# Side-chain requirements of a nanobody directed at a bacterial Sel1 repeat protein

A surface that mixes hydrophobic side chains, charged groups and exposed backbone poses a particular chemical problem: a binder must cover the nonpolar parts while compensating the polar ones for the water they lose. The site examined here, on a bacterial Sel1 repeat family protein, presented such a mixture across its helices and adjoining loops. All structures and effects on binding were computational estimates, and none was tested experimentally.

Target sequence: MSALGVFRKTLAAASPPEGADLALQAIWWAGRGDWTQAHECAQANEGDPDCDWAHAWLHRKEGDLGNARYWYRCAGRPTPTSSLEQEWMEIATTLLARPLTTLRAES

Starting nanobody (VHH): EVQLVESGGGVVQPGRSLRLSCAASGFTSDHYESHWVRQAPGKGLEWIGYIFLGDVTDYNPSLKSLVTISRDDSTNTLYLQMNSLRAEDTAIYYCAKSRIRVLNGRLTSTLDYWGKGTLVTVSS

Structure prediction before any mutation:
Amino acid sequence: MSALGVFRKTLAAASPPEGADLALQAIWWAGRGDWTQAHECAQANEGDPDCDWAHAWLHRKEGDLGNARYWYRCAGRPTPTSSLEQEWMEIATTLLARPLTTLRAES
Amino acid sequence: EVQLVESGGGVVQPGRSLRLSCAASGFTSDHYESHWVRQAPGKGLEWIGYIFLGDVTDYNPSLKSLVTISRDDSTNTLYLQMNSLRAEDTAIYYCAKSRIRVLNGRLTSTLDYWGKGTLVTVSS
């Protein structure tokens, strides 16, 4: 199962996966349909491009397109022409593909 | 305290079916995949499959036609149904839980909790 597929199945759980950063938490809550929780996560780290992208999506979701354009600019992303669901999947896929070390944390 | 207890192992004849059970207790999060894993004598661990939240499953492609994983949410019990057993299916069968979490920015699944195992011997 792809990383996006695993992430989507976790939406059935009560809370985001442990260790998810604020951007992933925002997108997780957005996928749950909990706009308020998603927004709180995104605004907790304003200036982070990933959080700002989630923030832009949330304002697009609610129909505040002026605010959405502001946050797309902050995130360094174009205003999309895709559906809200397509963009949600793009954000999630992008965040889950960020470079990382998957082996061994030092103790 | 978390606990996993397998049962249902024993000696069975080739060609027969067997259902293993795993009773789980003490888990407070719903971010766990429940797995079956086996280890044949002198071999490494072989992943059989998992179930998540009662209805999302995946299987080792080489075993997919022979096994079914299911769960009874009311009793918090995981099942492994095995059909058409062969001598090479002789192994210790473990249930294990893997926590879905993010480590170093990556979504990961680590098998953190294991049962003691139950031995299945397929012999005539």
């Amino acid at each position: 199962m792809s990383a996006l597929g695993v992430f989507r199945k976790t939406l059935a759980a009560a809370s985001p996966p442990e260790g998810a950063d604020l951007a992933l938490q925002a997108i997780w809550w957005a996928g749950r349909g909990d706009w308020t929780q998603a927004h709180e996560c995104a605004q907790a780290n304003e200036g982070d491009p990933d959080c700002d992208w989630a923030h832009a999506w949330l304002h697009r979701k609610e129909g505040d397109l002026g605010n959405a354009r502001y946050w797309y600019r902050c995130a360094g992303r174009p205003t999309p022409t895709s559906s809200l669901e397509q963009e949600w999947m793009e954000i999630a896929t992008t965040l889950l593909a960020r470079p990382l070390t998957t082996l061994r944390a030092e103790s | 305290e978390v606990q996993l207890v397998e049962s249902g192992g024993g000696v069975v004849q080739p060609g027969r079916s067997l259902r293993l059970s795993c009773a789980a207790s003490g888990f407070t999060s719903d971010h766990y995949e429940s797995h079956w894993v086996r280890q044949a004598p002198g071999k490494g661990l072989e992943w059989i499959g998992y179930i998540f939240l009662g209805d999302v499953t995946d299987y080792n492609p080489s075993l997919k036609s022979l096994v079914t994983i299911s769960r009874d949410d009311s009793t918090n019990t995981l099942y492994l149904q095995m059909n058409s057993l062969r001598a090479e299916d002789t192994a210790i069968y473990y249930c294990a839980k893997s926590r879905i979490r993010v480590l170093n920015g990556r979504l990961t699944s680590t098998l953190d909790y294991w049962g003691k195992g139950t031995l299945v011997t397929v012999s005539s």

Each round made substitutions in the template, the best design up to that point. Numbering runs sequentially along each chain and follows no antibody scheme. Residues belong to the nanobody, whose binding loops are CDR1 to CDR3, unless assigned to the target.

## 1. Ile100 to Met

Introducing Ile100 to Met into CDR3 sharply lowered predicted affinity. Isoleucine had rested against Val6 and Thr10 on a target helix, whereas the variant could not be placed reliably. The helix may suit a compact, branched side chain better than a flexible one.

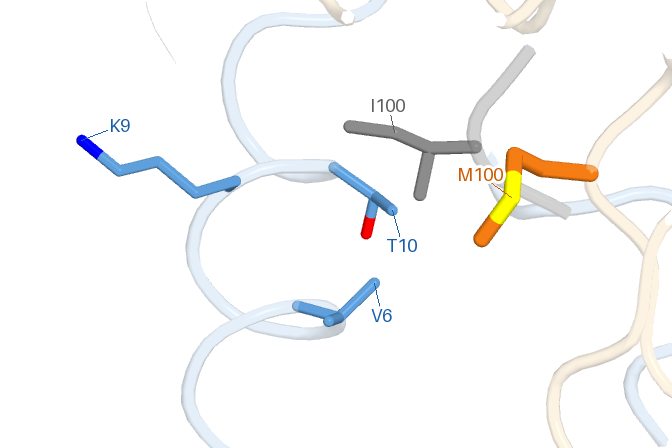
Ile100 to Met beside target Val6, Lys9 and Thr10, with the old side chain gray, the new one orange and target residues blue. These views use one predicted model apiece and draw its polar contacts as dashes; the text goes by what most predictions agree on, which may be fewer bonds.

## 2. Arg99 to Gly

With Arg99 changed to Gly, the modelled interaction was strongly disfavoured. This CDR3 arginine had formed a salt bridge with target Glu18, and no dependable complex emerged without it. Glycine offered no side chain to reach the carboxylate and may also have loosened the loop.

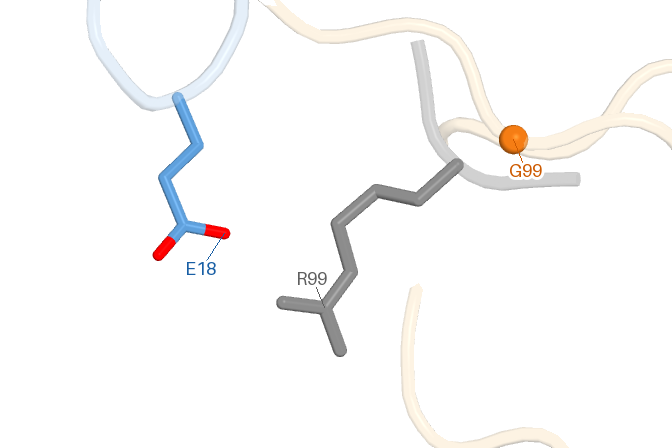
Arg99 to Gly beside target Glu18.

## 3. Leu53 to Val

Carrying Leu53 to Val, the computed complex appeared far more stable than the template. In CDR2, leucine had touched target Ala12, while valine met both Ala12 and Ala13. A shorter side chain plausibly fitted more snugly against these small residues. Val53 was carried forward.

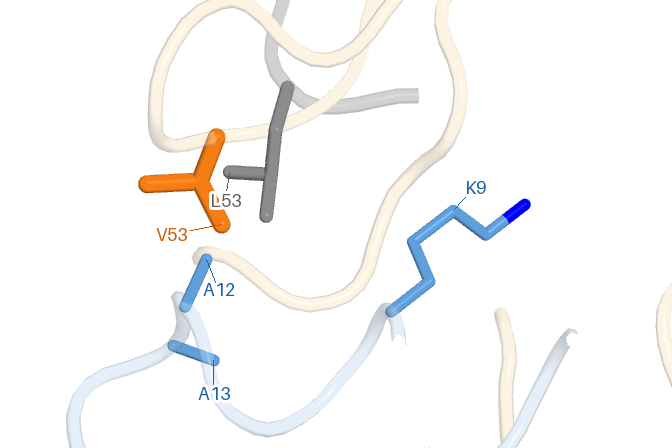
Leu53 to Val near target Lys9, Ala12 and Ala13.

## 4. Asp30 to Phe, Glu33 to Leu and Arg99 to Thr

For the variant combining Asp30 to Phe, Glu33 to Leu and Arg99 to Thr, predicted binding deteriorated severely. Asp30 had hydrogen-bonded to the backbone of target Ala14, while Glu33 and Arg99 had paired with target Lys9 and Glu18, respectively. Removing these charges together left no credible binding arrangement, although the individual costs could not be separated.

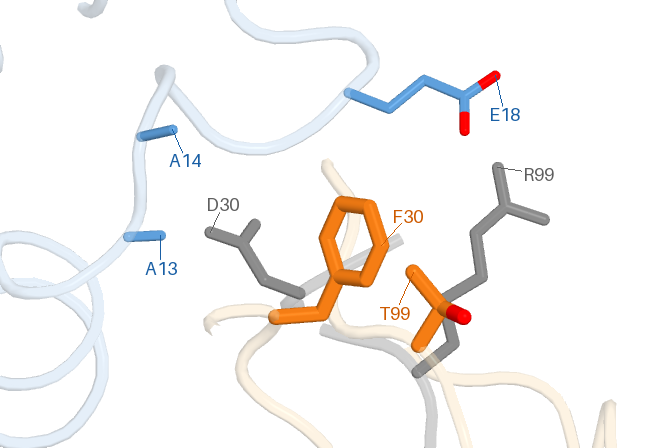
Asp30 to Phe and Arg99 to Thr with target Ala13, Ala14 and Glu18.

## 5. Tyr50 to Trp

It seemed that Tyr50 to Trp left predicted affinity much lower. The CDR2 tyrosine had both leaned against target Lys9 and hydrogen-bonded to it. Tryptophan touched target Met1 and Lys9 but lost that bond, probably because it has no oxygen to accept one from lysine. Elsewhere, Arg106 lost its hydrogen bond to the backbone of target Arg98.

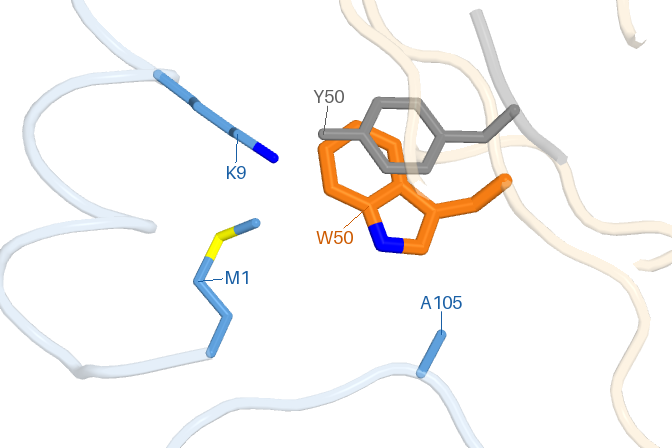
Tyr50 to Trp near target Met1, Lys9 and Ala105.

## 6. His31 to Val

Swapping His31 for Val produced a much weaker predicted binder. The CDR1 histidine had lain among target Thr10, Ala13, Pro16 and Pro17 and hydrogen-bonded to the backbone of target Ser15. Valine contacted only target Thr10, Ala12 and Ala13. New contacts appeared elsewhere, but Asp30 lost its contacts and Glu33 its salt bridge, suggesting that histidine helped position the whole loop.

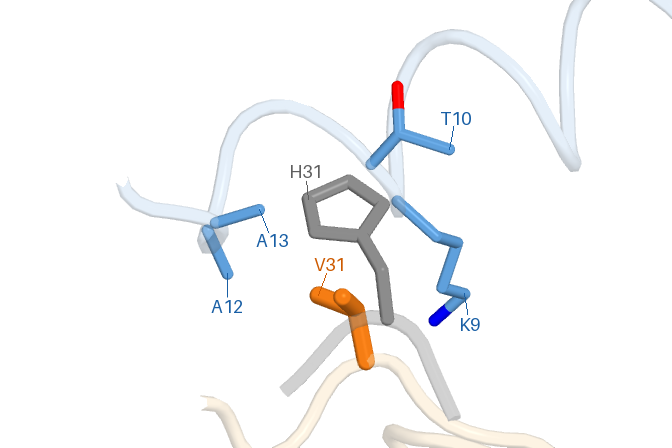
His31 to Val near target Lys9, Thr10, Ala12 and Ala13, with the earlier binder superimposed on the new pose.

## 7. Val56 to Ile

Introducing Val56 to Ile into CDR2 raised predicted affinity. Both residues lay against target Lys9, so no new partner accounted for the gain. The extra carbon may have covered the aliphatic stem of the lysine more fully. Ile56 entered the template.

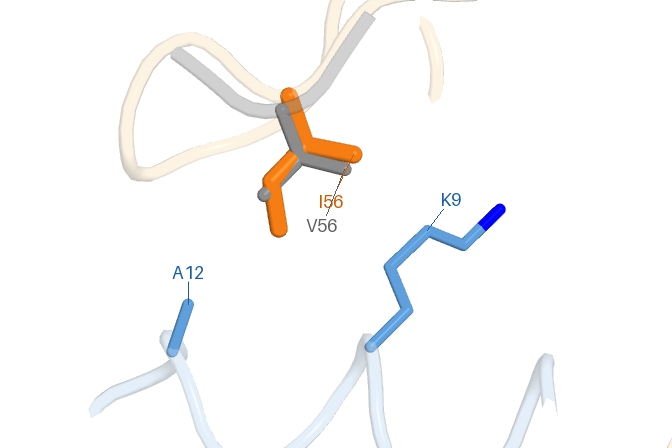
Val56 to Ile beside target Lys9 and Ala12.

## 8. Glu33 to Ala

With Glu33 changed to Ala, the computed interaction was heavily disfavoured. The salt bridge from CDR1 to target Lys9 disappeared, and alanine found no lasting partner. Tyr50 also stopped packing against that lysine, and Arg106 lost its backbone bond. Added contacts from His31 and Asp58 apparently could not replace the charge pair.

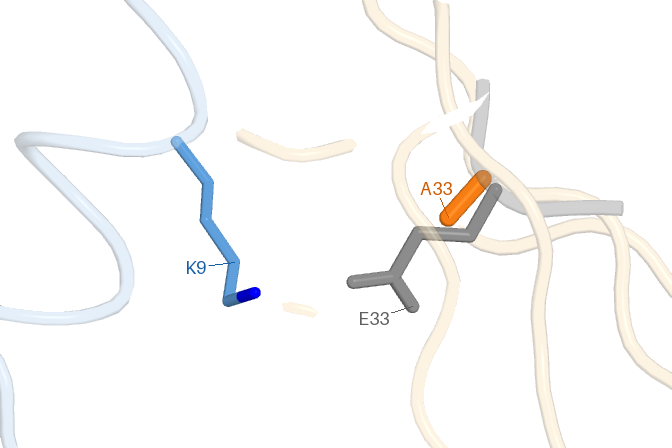
Glu33 to Ala beside target Lys9.

## 9. Ile56 to Val, Arg101 to Met and Val102 to Tyr

Carrying Ile56 to Val, Arg101 to Met and Val102 to Tyr, the modelled complex appeared less stable than the template. Positions 56 and 101 still met target Lys9 and Glu18, respectively. Tyr102 preserved the main-chain hydrogen bond with target Glu18, additionally reached target Leu24 and Leu96, and hydrogen-bonded to target Arg98. Broader contact thus did not ensure improvement. Reversing round 7 probably contributed to the loss, but the other substitutions were not isolated.

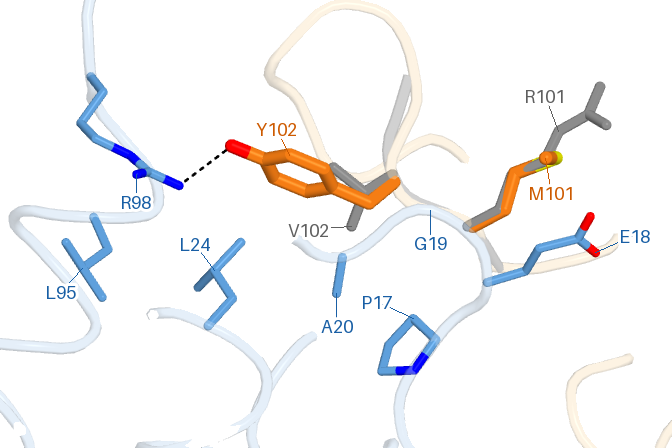
Val102 to Tyr and Arg101 to Met near target Glu18, Leu24 and Arg98.

## 10. Asn104 to Ile

For the Asn104 to Ile variant, expected binding deteriorated greatly. Asparagine in CDR3 had only grazed target Leu100, whereas isoleucine settled against target Leu100 and Leu103, and Val102 reached target Leu24. However, Arg106 lost its bond to the backbone of target Arg98. The added hydrophobic contact may have come at the expense of loop geometry.

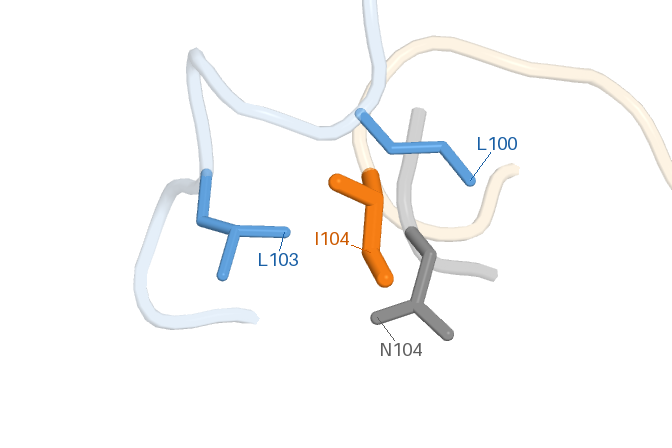
Asn104 to Ile beside target Leu100 and Leu103.

## 11. Phe52 to Tyr, Ser98 to Ala and Arg99 to Tyr

Together, Phe52 to Tyr, Ser98 to Ala and Arg99 to Tyr seemed to leave predicted affinity higher. The ring at position 52 stayed against target Lys9 and Thr10, and position 98 made no persistent target contact in either form. Tyr99 replaced the salt bridge to target Glu18 with a hydrogen bond and packing, implying that a positive charge was dispensable there. His31 gained a bond to the backbone of target Pro16, and Val102 met target Leu24. No single substitution could be credited, and all three were carried forward.

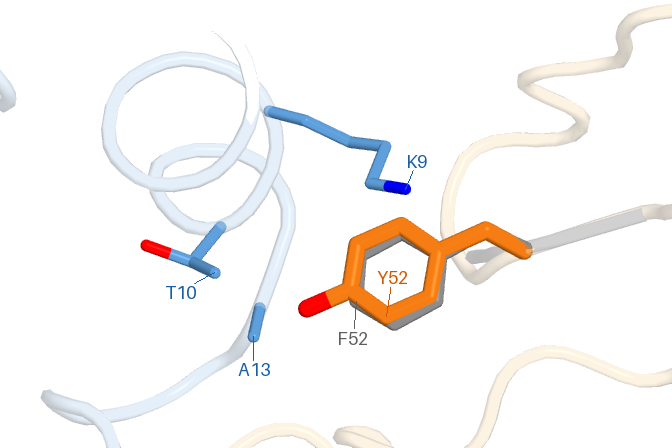
Phe52 to Tyr near target Lys9, Thr10 and Ala13.

## 12. Arg106 to Asn

Swapping Arg106 for Asn gave a weaker predicted binder. The CDR3 arginine had rested on target Ala97 and hydrogen-bonded to the backbone of target Arg98. Asparagine, although polar, was presumably too short to sustain either contact. Val102 also parted from target Leu24.

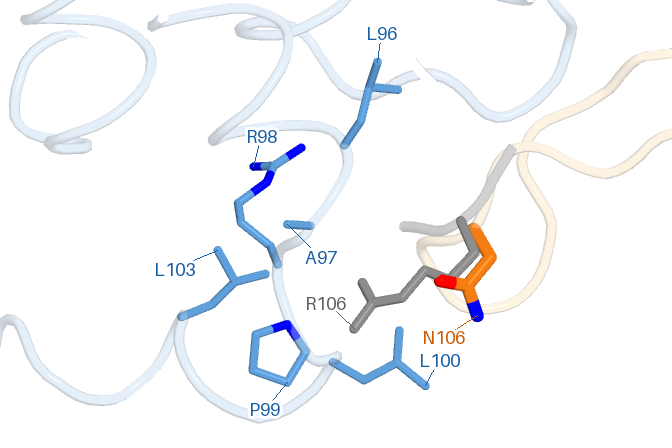
Arg106 to Asn near target Ala97, Arg98, Pro99 and Leu100.

## 13. Tyr52 to Arg, Ile100 to Tyr and Arg101 to Phe

Introducing Tyr52 to Arg, Ile100 to Tyr and Arg101 to Phe lowered computed affinity drastically. The original residues had together covered target Val6, Lys9, Thr10 and Glu18, and the variant had no trustworthy placement. Repulsion near target Lys9 and crowding at position 100 were both plausible, but neither was established.

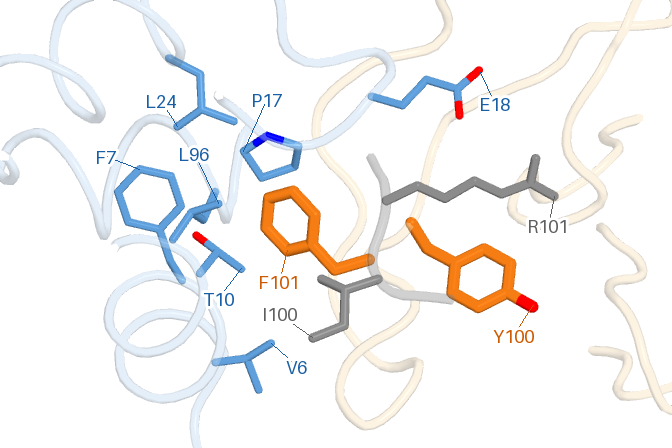
Arg101 to Phe and Ile100 to Tyr near target Val6, Phe7, Thr10 and Glu18.

## 14. Asp30 to Leu

With Asp30 changed to Leu, the predicted interaction was strongly disfavoured. Aspartate had touched target Ala13 and hydrogen-bonded to the backbone of target Ala14. Leucine merely rested against the latter, suggesting that this exposed backbone needed a polar partner. Farther away, Ile100 lost contact with target Val6, as did Val102 with target Leu24.

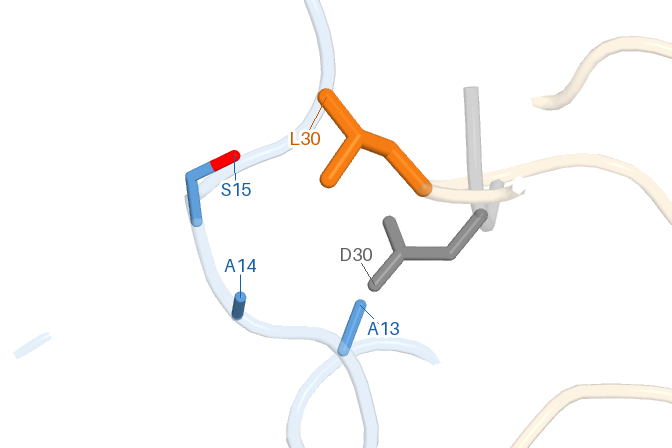
Asp30 to Leu beside target Ala13, Ala14 and Ser15.

## 15. His31 to Met

Carrying His31 to Met, the modelled complex appeared less stable than the template. Methionine kept the packing partners of histidine but lost the bonds to the backbone of target Ser15 and Pro16. Val102 left target Leu24, while Arg106 reached target Leu100. Read alongside the larger penalty for valine, this suggested that both the bulk and the polarity of the imidazole mattered.

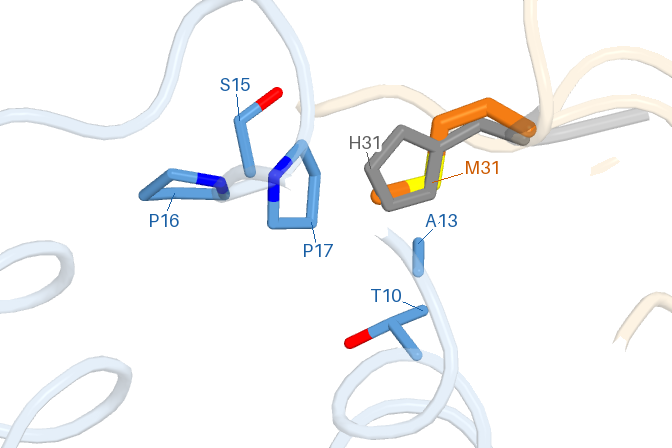
His31 to Met among target Thr10, Ala13, Ser15, Pro16 and Pro17.

## 16. Gly105 to Leu

For the Gly105 to Leu variant, predicted binding remained essentially unchanged. Glycine had only brushed target Leu95, Leu96 and Leu103, whereas leucine lay against target Arg98 and Leu100. This CDR3 position apparently accommodated bulk without profiting from it, and the template kept glycine.

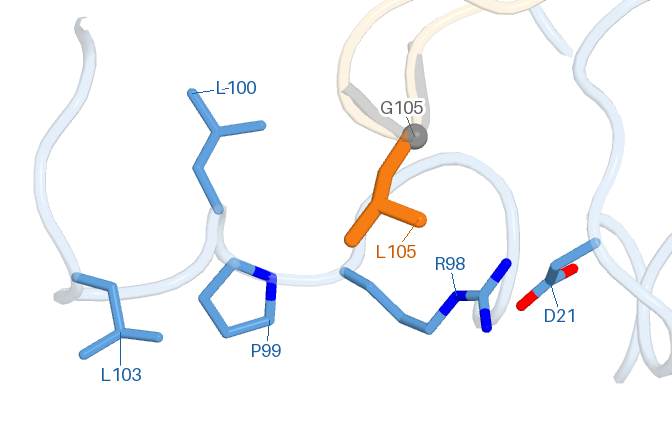
Gly105 to Leu near target Arg98, Leu100 and Leu103.

## 17. Tyr52 to Gly

It seemed that Tyr52 to Gly left computed affinity far lower. Without the CDR2 ring that had covered target Lys9 and Thr10, the binder had no well-defined position. Since phenylalanine had made the same contacts, the aromatic surface was probably the important loss.

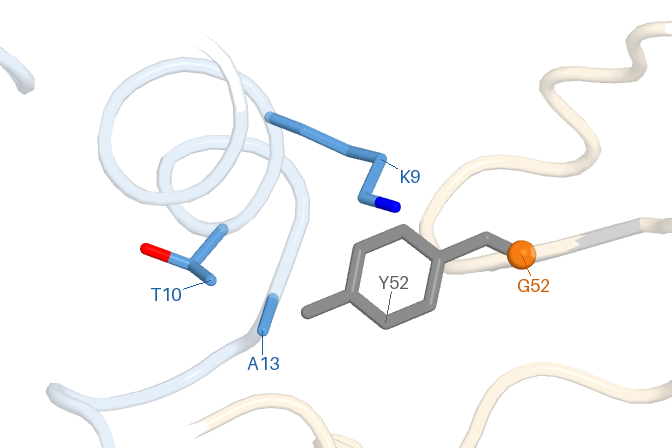
Tyr52 to Gly near target Lys9, Thr10 and Ala13, with the variant superimposed on the earlier pose.

## 18. Val102 to Ile

Swapping Val102 for Ile gave a binder predicted to be about equally good. Both residues contacted target Gly19, Ala20 and Leu24 and made the main-chain bond with target Glu18, which involves no side-chain atoms. Nearby, Leu107 exchanged contact with target Pro17 for target Ala3. Valine was retained.

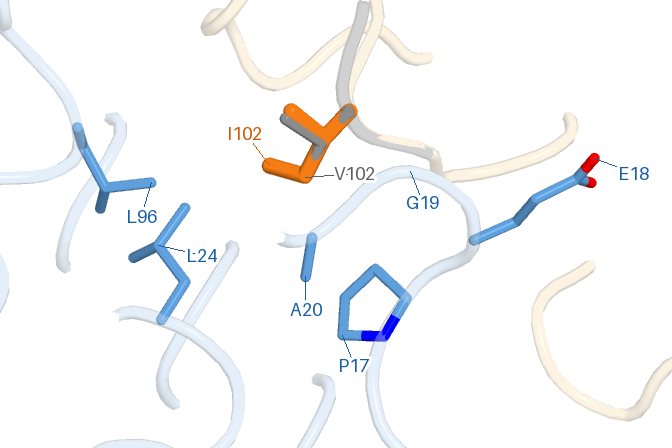
Val102 to Ile near target Glu18, Gly19, Ala20 and Leu24.

## 19. Asp30 to Glu, Val53 to Leu and Gly105 to Leu

Introducing Asp30 to Glu, Val53 to Leu and Gly105 to Leu lowered predicted affinity. Glu30 kept the bond to target Ala14 and added hydrogen bonding to target Ser15, while Leu105 met target Arg98. However, His31 lost contact with target Ala13, as did Val102 with target Leu24. Round 3 made Leu53 a plausible cause, yet here it touched the same target alanines as valine, so its contacts did not explain the decline.

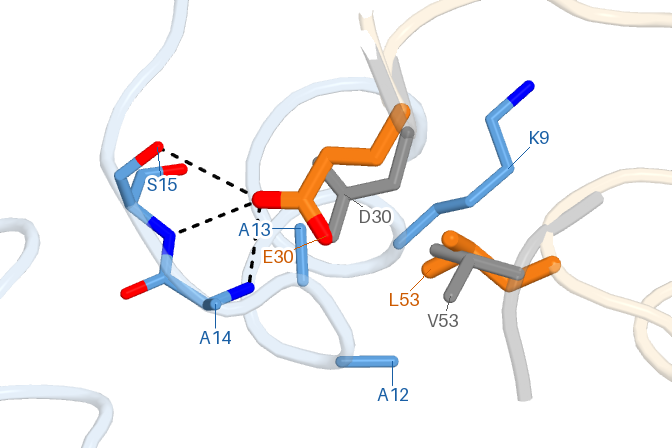
Asp30 to Glu and Val53 to Leu near target Ala12, Ala13, Ala14 and Ser15.

## The resulting design and the preferences of the site

The best design overall came from round 11. It combined Leu53 to Val, Val56 to Ile, Phe52 to Tyr, Ser98 to Ala and Arg99 to Tyr. Its interface was modelled with confidence, and it was predicted to bind far better than the starting nanobody.

Final sequence: EVQLVESGGGVVQPGRSLRLSCAASGFTSDHYESHWVRQAPGKGLEWIGYIYVGDITDYNPSLKSLVTISRDDSTNTLYLQMNSLRAEDTAIYYCAKAYIRVLNGRLTSTLDYWGKGTLVTVSS

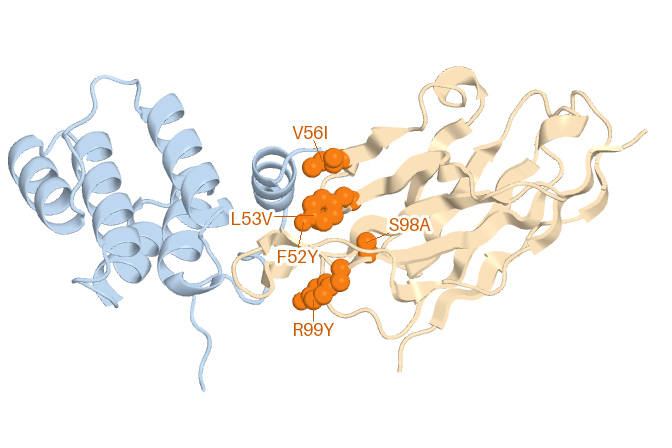
The final complex, with the target pale blue, the binder pale orange and side chains that differ from the start as orange spheres.

The predictions favoured a binder that satisfied both parts of target Lys9. The carboxylate of Glu33 and the hydroxyl of Tyr50 suited its charged tip, while an aromatic ring at position 52 and isoleucine at 56 supplied packing. Branched aliphatic residues suited the neighbouring surface, with Val53 against target Ala12 and Ala13, and Ile100 against target Val6 and Thr10. Leu107 covered target Val6, Phe7, Pro17 and Leu96, although it was never varied.

Along the target loops, the predictions favoured hydrogen-bonding partners: Asp30 and His31 for the backbone from target Ala14 to Pro16, a long polar side chain such as tyrosine or arginine at 99 for target Glu18, and Arg106 for the backbone of target Arg98. Either valine or isoleucine served at 102, where the main chains paired.

The models argued against replacing the polar side chains at 30, 31, 33 or 104 with nonpolar ones, reducing 52 or 99 to glycine, and placing tryptophan at 50 or methionine at 100. They gave no reward for extra hydrophobic contact at 104 or 105, and favoured modest refinements of packing that kept the polar groups of the target engaged.